# Mutating a minibinder against YtrA

The target is the bacterial HTH-type transcriptional repressor YtrA: MEFNQNKPIYLQIADGILEKILSSELKEGDRILSVRELGAELGVNPNTVMRSYEKLTLDGIIYNQRGIGYFVADGARSAALKNSRADFLENELPQILRRMELLGLDPKDFLK

The starting binder is an 80-residue minibinder: SVVFSEEQIRILKNLYEIMRQLAKTLRGQELENAYFDFVDIIFEVFGGGDDDDGDYDNEEYMEALDFFREAFREIAREAQ

Computed backbone of the complex, before any changes:
Amino acid sequence: MEFNQNKPIYLQIADGILEKILSSELKEGDRILSVRELGAELGVNPNTVMRSYEKLTLDGIIYNQRGIGYFVADGARSAALKNSRADFLENELPQILRRMELLGLDPKDFLK
Amino acid sequence: SVVFSEEQIRILKNLYEIMRQLAKTLRGQELENAYFDFVDIIFEVFGGGDDDDGDYDNEEYMEALDFFREAFREIAREAQ
Repeated sequence: MEFNQNKPIYLQIADGILEKILSSELKEGDRILSVRELGAELGVNPNTVMRSYEKLTLDGIIYNQRGIGYFVADGARSAALKNSRADFLENELPQILRRMELLGLDPKDFLK
Repeated sequence: SVVFSEEQIRILKNLYEIMRQLAKTLRGQELENAYFDFVDIIFEVFGGGDDDDGDYDNEEYMEALDFFREAFREIAREAQ
């Protein structure tokens, strides 16, 4: 997984898990890697992975079963869609539209 | 299940009160960012000592985190 400098690493890790859920690579009820396992796989400090997992837990995407691990929550796909739509509409689309305006591009020219 | 010491309860109460005050002025992403600052504090206080010795499966840490997450959800819902 490659990280960019424009977004906190823990949010990029969370985005990766959300994408796997939206693509059905991860299904509701699936066990996901532990904090330590994912940290080792990505070469990322476990504290950063834990922050990512807490974000996903707060948003109802995953849950922890003590002594066993983290799992994809019931309703995770619906929550992932809601979160991804809200983030895109609030944080990405306005910047894209503002940049298109500055470049003289009309968004309607790219819709069919 | 987990029994917190009087000092641990005092810390959780203080964090809760600070979060409630922040929720009067912060919304959305800013409030959520503050939540994760508190999560870091909870890890330092309940996570088993120094950062190198921290245990992400520590029952006190996980219980404190579960409590704080539920409190945050209630505060965030009321702030809408």

All structures and binding changes here come from a computational model judging predicted interfaces, and none is measured.

Trial 1. Problem: Would I42L/F72Y help or hurt the interaction with the target? Solution: Help, the model predicts. Binder position 72, in helix 3, rests against target L58 with either ring, and position 42, in helix 2, makes no lasting target contact. Nearby, binder F36 gains contact with target Y10 and L58, and binder D37 forms a salt bridge with target R51. The gain may come from these indirect adjustments, but neither mutation can be credited alone. This variant becomes the parent.

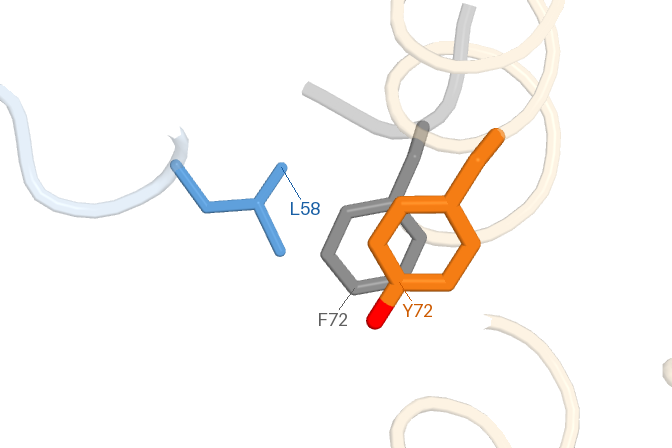
Binder F72Y beside target L58, with the old side chain in gray, the new one in orange and target residues in blue. Throughout, dashed lines are the polar contacts of just the one model drawn; the discussion ignores those that don't recur across predictions.

Trial 2. Problem: Can I order Y35I/Y61V without worrying about losing binding? Solution: No, predicted binding drops sharply. In the parent, binder Y35 in helix 2 hydrogen-bonds to target E54 and lies against E54 and L58, while binder Y61 in helix 3 touches target M50. The variant cannot be placed reliably on the target. Short, branched side chains probably lack the reach of these rings, and isoleucine cannot supply the hydrogen bond. The parent stays.

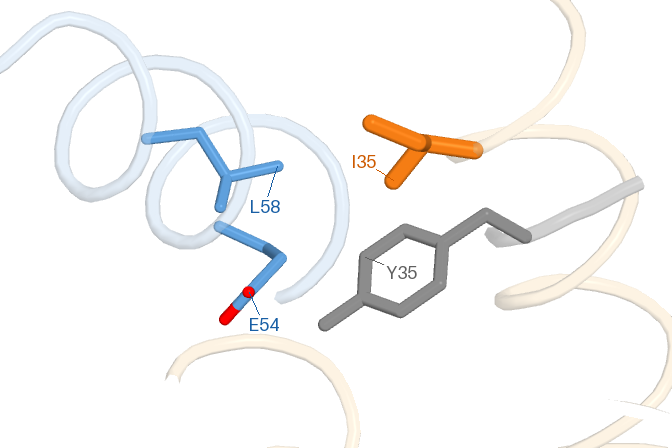
Binder Y35I with target E54 and L58.

Trial 3. Problem: Is Y56P/R73L tolerated without loss of affinity? Solution: No, predicted affinity falls. From its loop, binder Y56 nestles among target V35, R36, P46, N47 and M50 and hydrogen-bonds to the N47 backbone. Proline gives all this up and touches target Y70 instead. In helix 3, binder R73L trades a hydrogen bond to the target L58 backbone for a glancing contact. Vacating the tyrosine site looks like the greater cost, and the parent is kept.

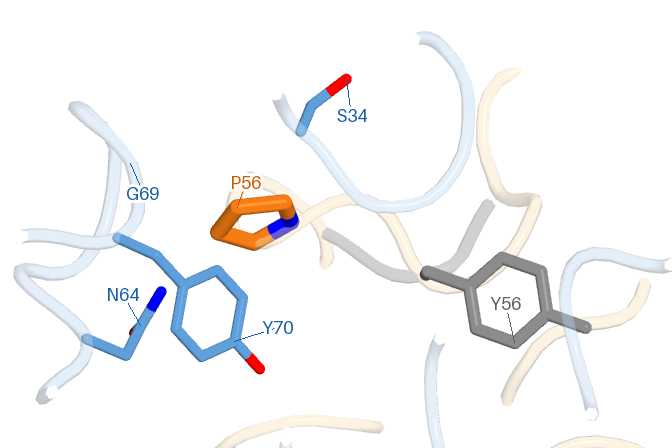
Binder Y56P with target S34, N64, G69 and Y70, the old binder superimposed on the new pose.

Trial 4. Problem: Would D40E/E59Q help or hurt the interaction? Solution: Hurt, according to the prediction. Binder D40 in helix 2 forms a salt bridge with target R51, which the longer glutamate fails to keep, and binder D37 loses its bridge to R51 too. In helix 3, binder E59Q removes a faint contact with target R66. Keeping the charge at position 40 does not preserve the pairing, so geometry probably matters as well. The parent is unchanged.

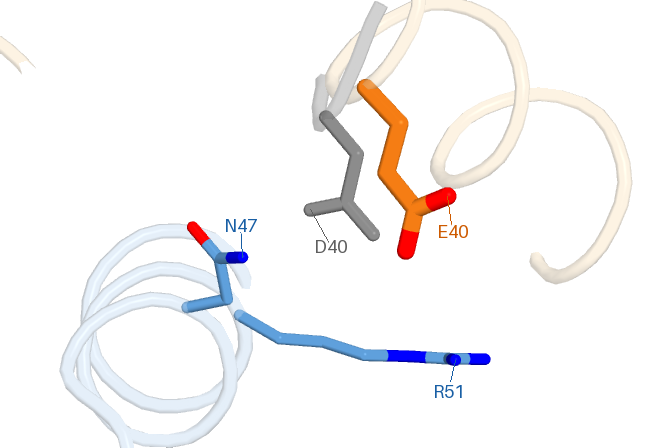
Binder D40E with target N47 and R51.

Trial 5. Problem: Can I order F36L/M62L without risking binding? Solution: Yes, binding is expected to improve. Leucine at binder position 36 keeps the ring's contacts with target Y10, R51, E54 and K55, gives up L58, and adds a backbone hydrogen bond to R51. Binder L62 in helix 3 leaves target N64 but still lies against R66 and gains a backbone hydrogen bond to it. The leucines may let the helices seat better, even though binder D40 loses its bridge to target R51. Both mutations pass into the new parent.

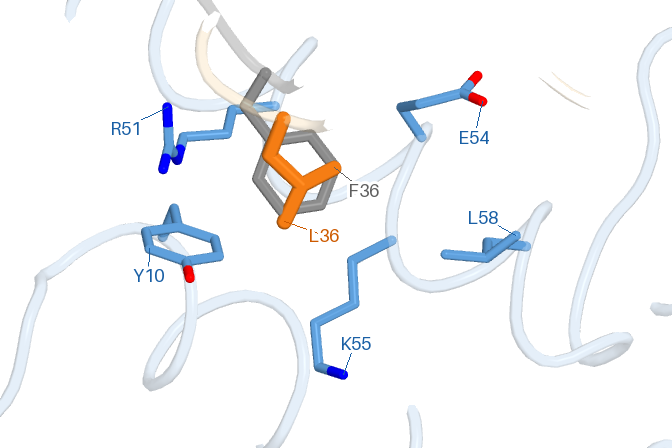
Binder F36L with target Y10, R51, E54, K55 and L58.

Trial 6. Problem: Is V39N/Y56M tolerated without loss of affinity? Solution: No, a large loss is predicted. Binder position 39 in helix 2 still touches target E54 as asparagine, but methionine at binder position 56 holds none of the tyrosine's contacts. A flexible chain with no hydroxyl seems a poor substitute for that ring, though the polar residue at 39 may add to the cost. The parent stands.

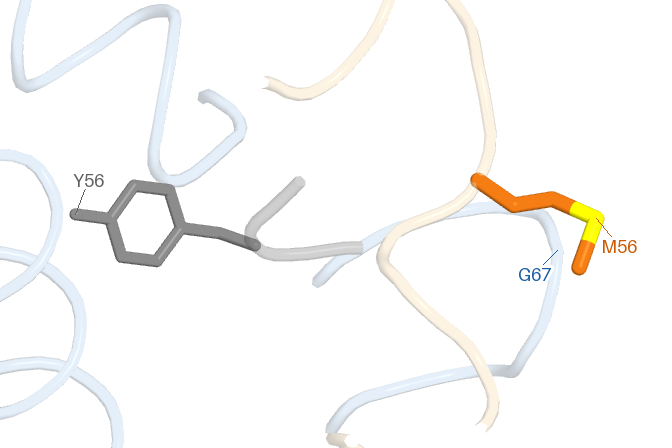
Binder Y56M with target G67, the old binder superimposed on the new pose.

Trial 7. Problem: Would E63Q/R69K help or hurt? Solution: Hurt, and badly, in the model. In the parent's helix 3, E63 forms a salt bridge with target R66, while R69 forms one with target E54 and lies along T57 and L58. The variant yields no trustworthy complex. Glutamine removes a charge, and lysine keeps one but lacks arginine's broad, flat hydrogen-bonding group, so either could be responsible. Neither is carried forward.

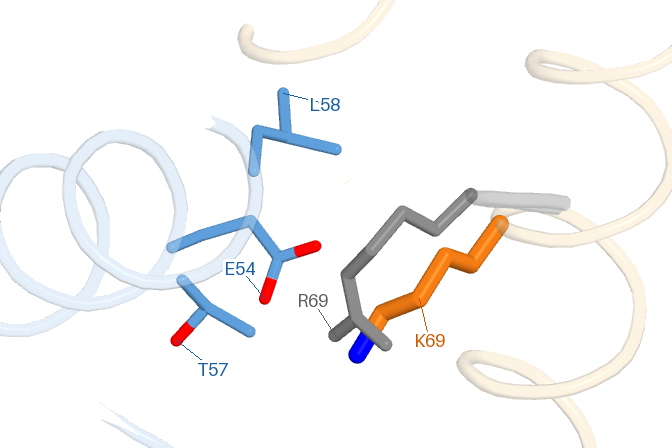
Binder R69K with target E54, T57 and L58.

Trial 8. Problem: Can I order Y56F/Y72H without worrying about binding? Solution: No, binding is predicted to fall steeply. Binder F56 has no hydroxyl, loses the hydrogen bond to the target N47 backbone, and keeps only V35 among its former neighbours. Binder H72 still meets target L58, but the adjacent binder R73 lets go of that residue. The hydroxyl may help hold the loop ring in place, and the more polar histidine may suit a leucine less well. The parent remains.

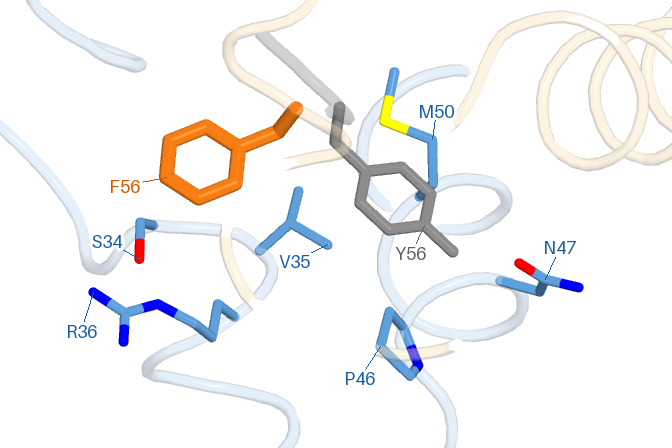
Binder Y56F with target S34, V35, R36, P46, N47 and M50.

Trial 9. Problem: Is L36Y/Y56F tolerated without loss of affinity? Solution: No, modelled affinity declines. This time binder F56 keeps the tyrosine's packing and lacks only its hydrogen bond. Binder Y36 touches the same target residues as leucine but loses the backbone hydrogen bond to R51, and binder E32 loses its salt bridge with target K55. The retained packing could explain why the drop is milder than in trial 8, although the accompanying mutation also differs. The parent is retained.

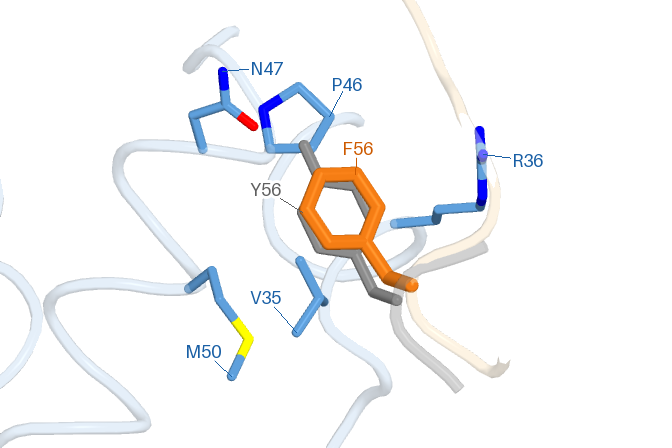
Binder Y56F with target V35, R36, P46, N47 and M50.

Trial 10. Problem: Would Y56R/L65F help or hurt the interaction? Solution: Hurt, by a wide predicted margin. Binder R56 leaves the tyrosine's site and merely grazes target S34. In helix 3, binder F65 presses on target M50 and E54, which leucine only brushed, and the binder shifts on the target. A positive charge plausibly suits a largely nonpolar site beside target R36 poorly, and the added bulk at 65 may contribute to the shift. Both mutations are dropped.

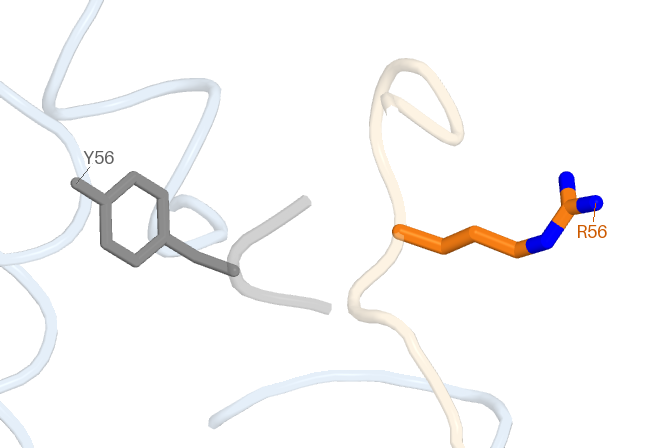
Binder Y56R, with the old binder superimposed on the new pose and no target residue near enough to draw.

Trial 11. Problem: Can I order L62E/E63Q and count on keeping binding? Solution: No, the model expects a large drop. Both binder residues still touch target R66, but position 62 loses its backbone hydrogen bond to it and position 63 its salt bridge. Binder E62 hydrogen-bonds to the target G67 backbone instead, and binder Y56 slips off target V35 and P46. Moving the negative charge by one position apparently fails to replace the original pairing. The parent stays.

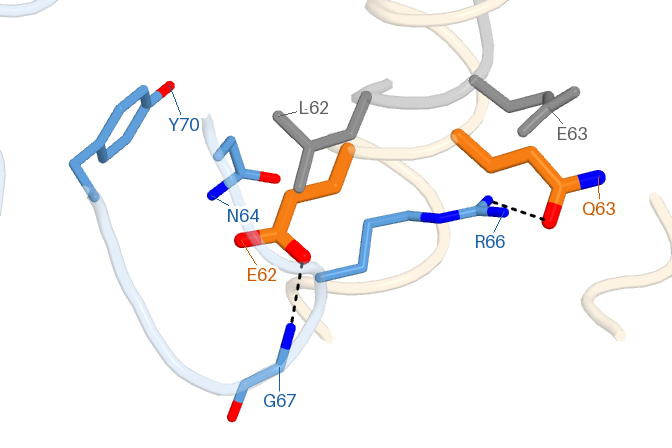
Binder L62E/E63Q with target N64, R66, G67 and Y70.

Trial 12. Problem: Is V39L/N58S tolerated without loss of affinity? Solution: Yes, and predicted affinity even improves. Binder V39 touches target E54, whereas the longer leucine reaches R51 as well, while binder loop position 58 makes no persistent target contact either way. Binder L62 regains target N64 and binder L65 regains target E54, though binder L36 loses target K55 and its hydrogen bond to R51. Fuller packing against the hydrocarbon parts of R51 and E54 is a plausible cause, but serine could also affect the loop. The pair is carried forward as the parent.

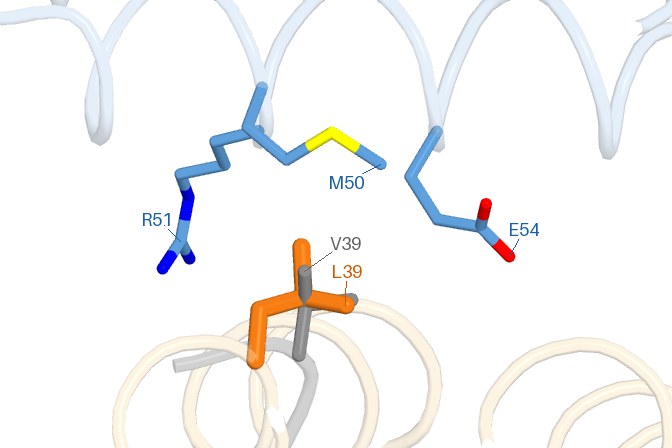
Binder V39L with target M50, R51 and E54.

Trial 13. Problem: Would V45A/D66E help or hurt? Solution: Neither, really, as modelled. Binder position 45 in helix 2 has no regular contact with the target, and binder position 66 in helix 3 bridges to target R66 with either acid. Binder E59 gains a salt bridge to that arginine while binder L62 loses its hydrogen bond to it, changes that may cancel. The parent is not replaced.

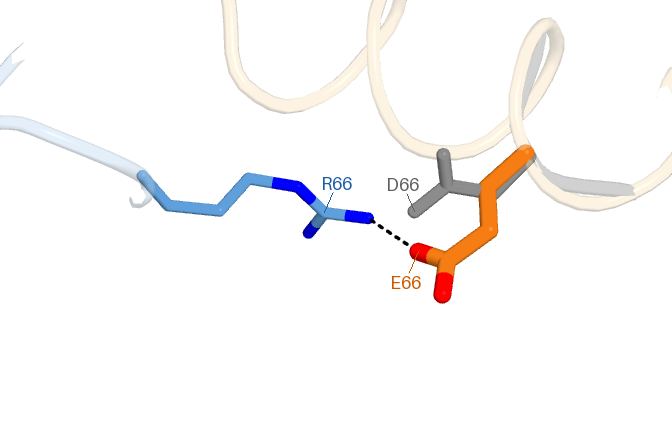
Binder D66E with target R66.

Trial 14. Problem: Can I order E30A/V45A without worrying about losing binding? Solution: Yes, predicted binding holds steady. Both positions lie in binder helix 2, and neither engages the target before or after mutation, which probably explains the indifference. Binder L62 loses contact with target N64 at no evident cost. With nothing gained, the parent stays.

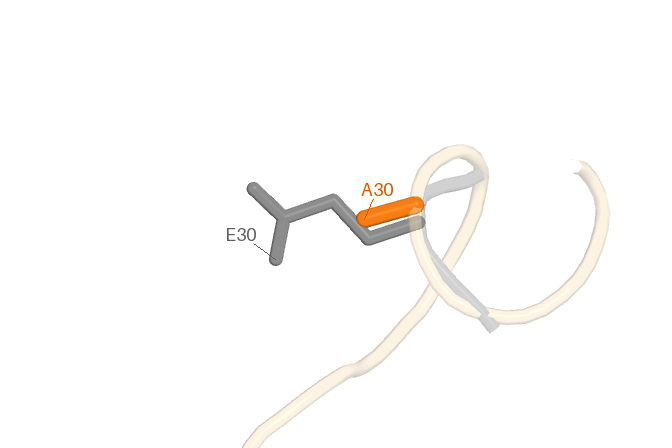
Binder E30A, with no target residue near enough to draw.

Trial 15. Problem: Is D66E/R73L tolerated without loss of affinity? Solution: Yes, with computed affinity about unchanged. Binder E66 again keeps the salt bridge to target R66. Binder R73 only skims target T57 and L58 in this parent, and leucine settles against L58 without a clear benefit. This tolerance suggests that Y56P drove the loss in trial 3, although that trial had an earlier parent. Neither mutation is adopted.

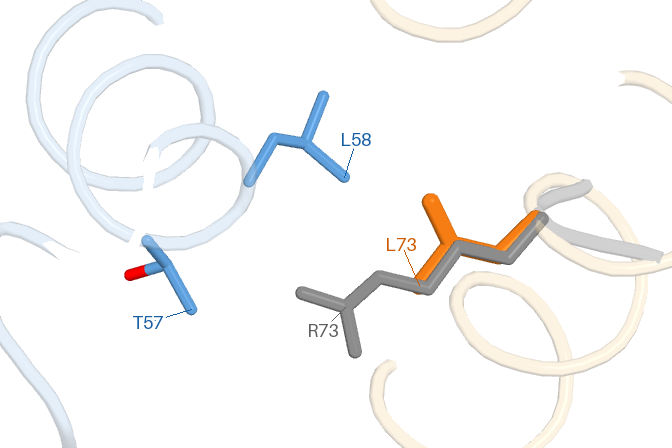
Binder R73L with target T57 and L58.

Trial 16. Problem: Would G54M/L65Y help or hurt the interaction? Solution: Hurt severely, the model predicts. In the parent, loop residue G54 hydrogen-bonds through its backbone to target R36, and L65 sits against target E54. No dependable binding arrangement emerges for the variant. Methionine may disfavor a loop shape that glycine allows, and tyrosine may crowd the interface, as phenylalanine perhaps did in trial 10. The parent is kept.

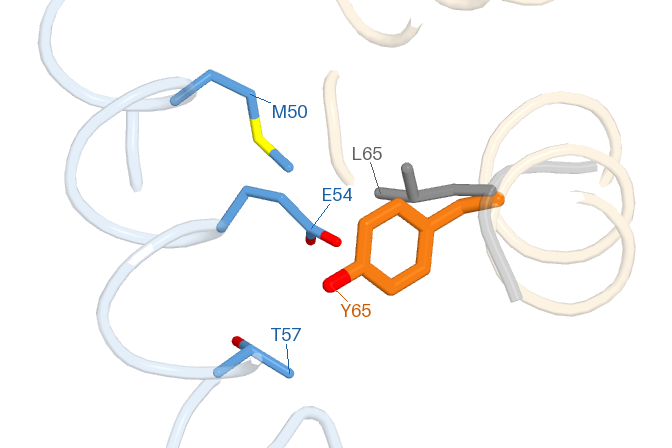
Binder L65Y with target M50, E54 and T57, the variant superimposed on the parent's pose.

Trial 17. Problem: Can I order L36N/Y56D without risking binding? Solution: No, expected binding drops greatly. Binder L36 lies against target Y10, R51 and E54, and binder Y56 fills its site around target V35, R36, P46 and M50. With both replaced, the model finds no convincing complex. Small polar side chains would remove much of the nonpolar surface at two separate contact points. The parent stands.

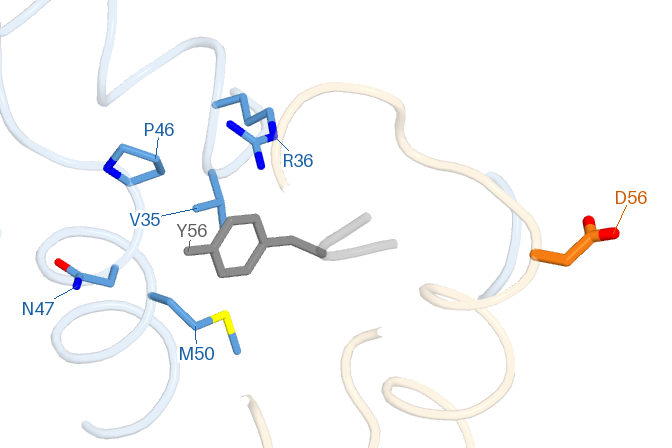
Binder Y56D with target V35, R36, P46, N47 and M50, the variant superimposed on the parent's pose.

Trial 18. Problem: Is Y35W/L36P tolerated without loss of affinity? Solution: No, the predicted loss is large, and the binder's placement becomes uncertain. Tryptophan at binder position 35 is bulkier and lacks the hydroxyl for bonding to target E54. Proline at 36 removes the leucine's reach toward target Y10, R51 and E54, and probably distorts helix 2 where it meets the target. The parent is unchanged.

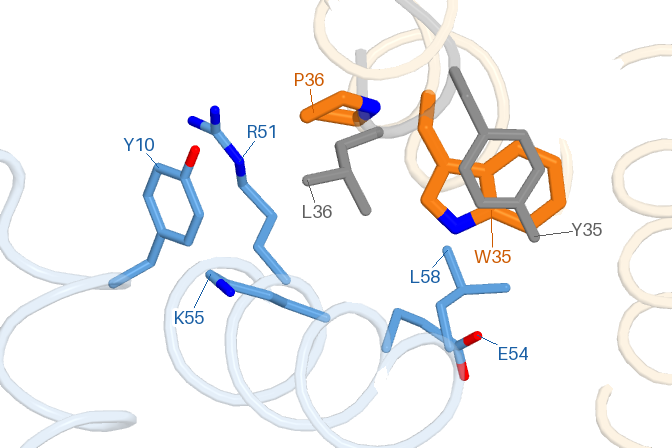
Binder Y35W/L36P with target Y10, R51, E54, K55 and L58.

The best design is the trial 12 variant, carrying F36L/V39L/I42L/N58S/M62L/F72Y. Its modelled interface is confident, and it is predicted to bind far better than the starting binder.

Its sequence is: SVVFSEEQIRILKNLYEIMRQLAKTLRGQELENAYLDFLDILFEVFGGGDDDDGDYDSEEYLEALDFFREAYREIAREAQ

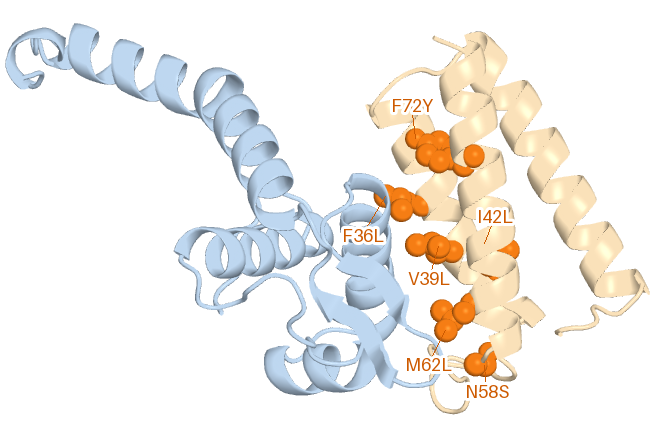
The whole final complex, with the target in pale blue, the binder in pale orange and side chains that differ from the start as orange spheres.

The predictions favor a binder that covers the target helix bearing M50, R51, E54 and L58 with well-fitted nonpolar side chains. In the binder, that means leucines at 36, 39 and 65, and tyrosines at 35, 61 and 72, with Y35 also hydrogen-bonding to target E54. They favor tyrosine at binder loop position 56, where it combines packing among target V35, R36, P46 and M50 with a hydrogen bond to the N47 backbone. Every variant that replaces it fares worse, though each also carries a second mutation.

Around this core, the predictions favor matched charges: binder R69 for target E54, binder E32 for target K55, and binder D37 for target R51. Target R66 is met by binder L62, E63 and either acid at 66. Binder positions 30, 45 and 73 appear tolerant of the substitutions tried.

The changes to avoid, as far as paired mutations can show, are replacing binder Y56 or G54, shrinking Y35 and Y61, neutralizing E63, swapping R69 for lysine, lengthening D40, putting a ring at 65, and placing small polar residues or proline at 36 or a small polar residue at 39.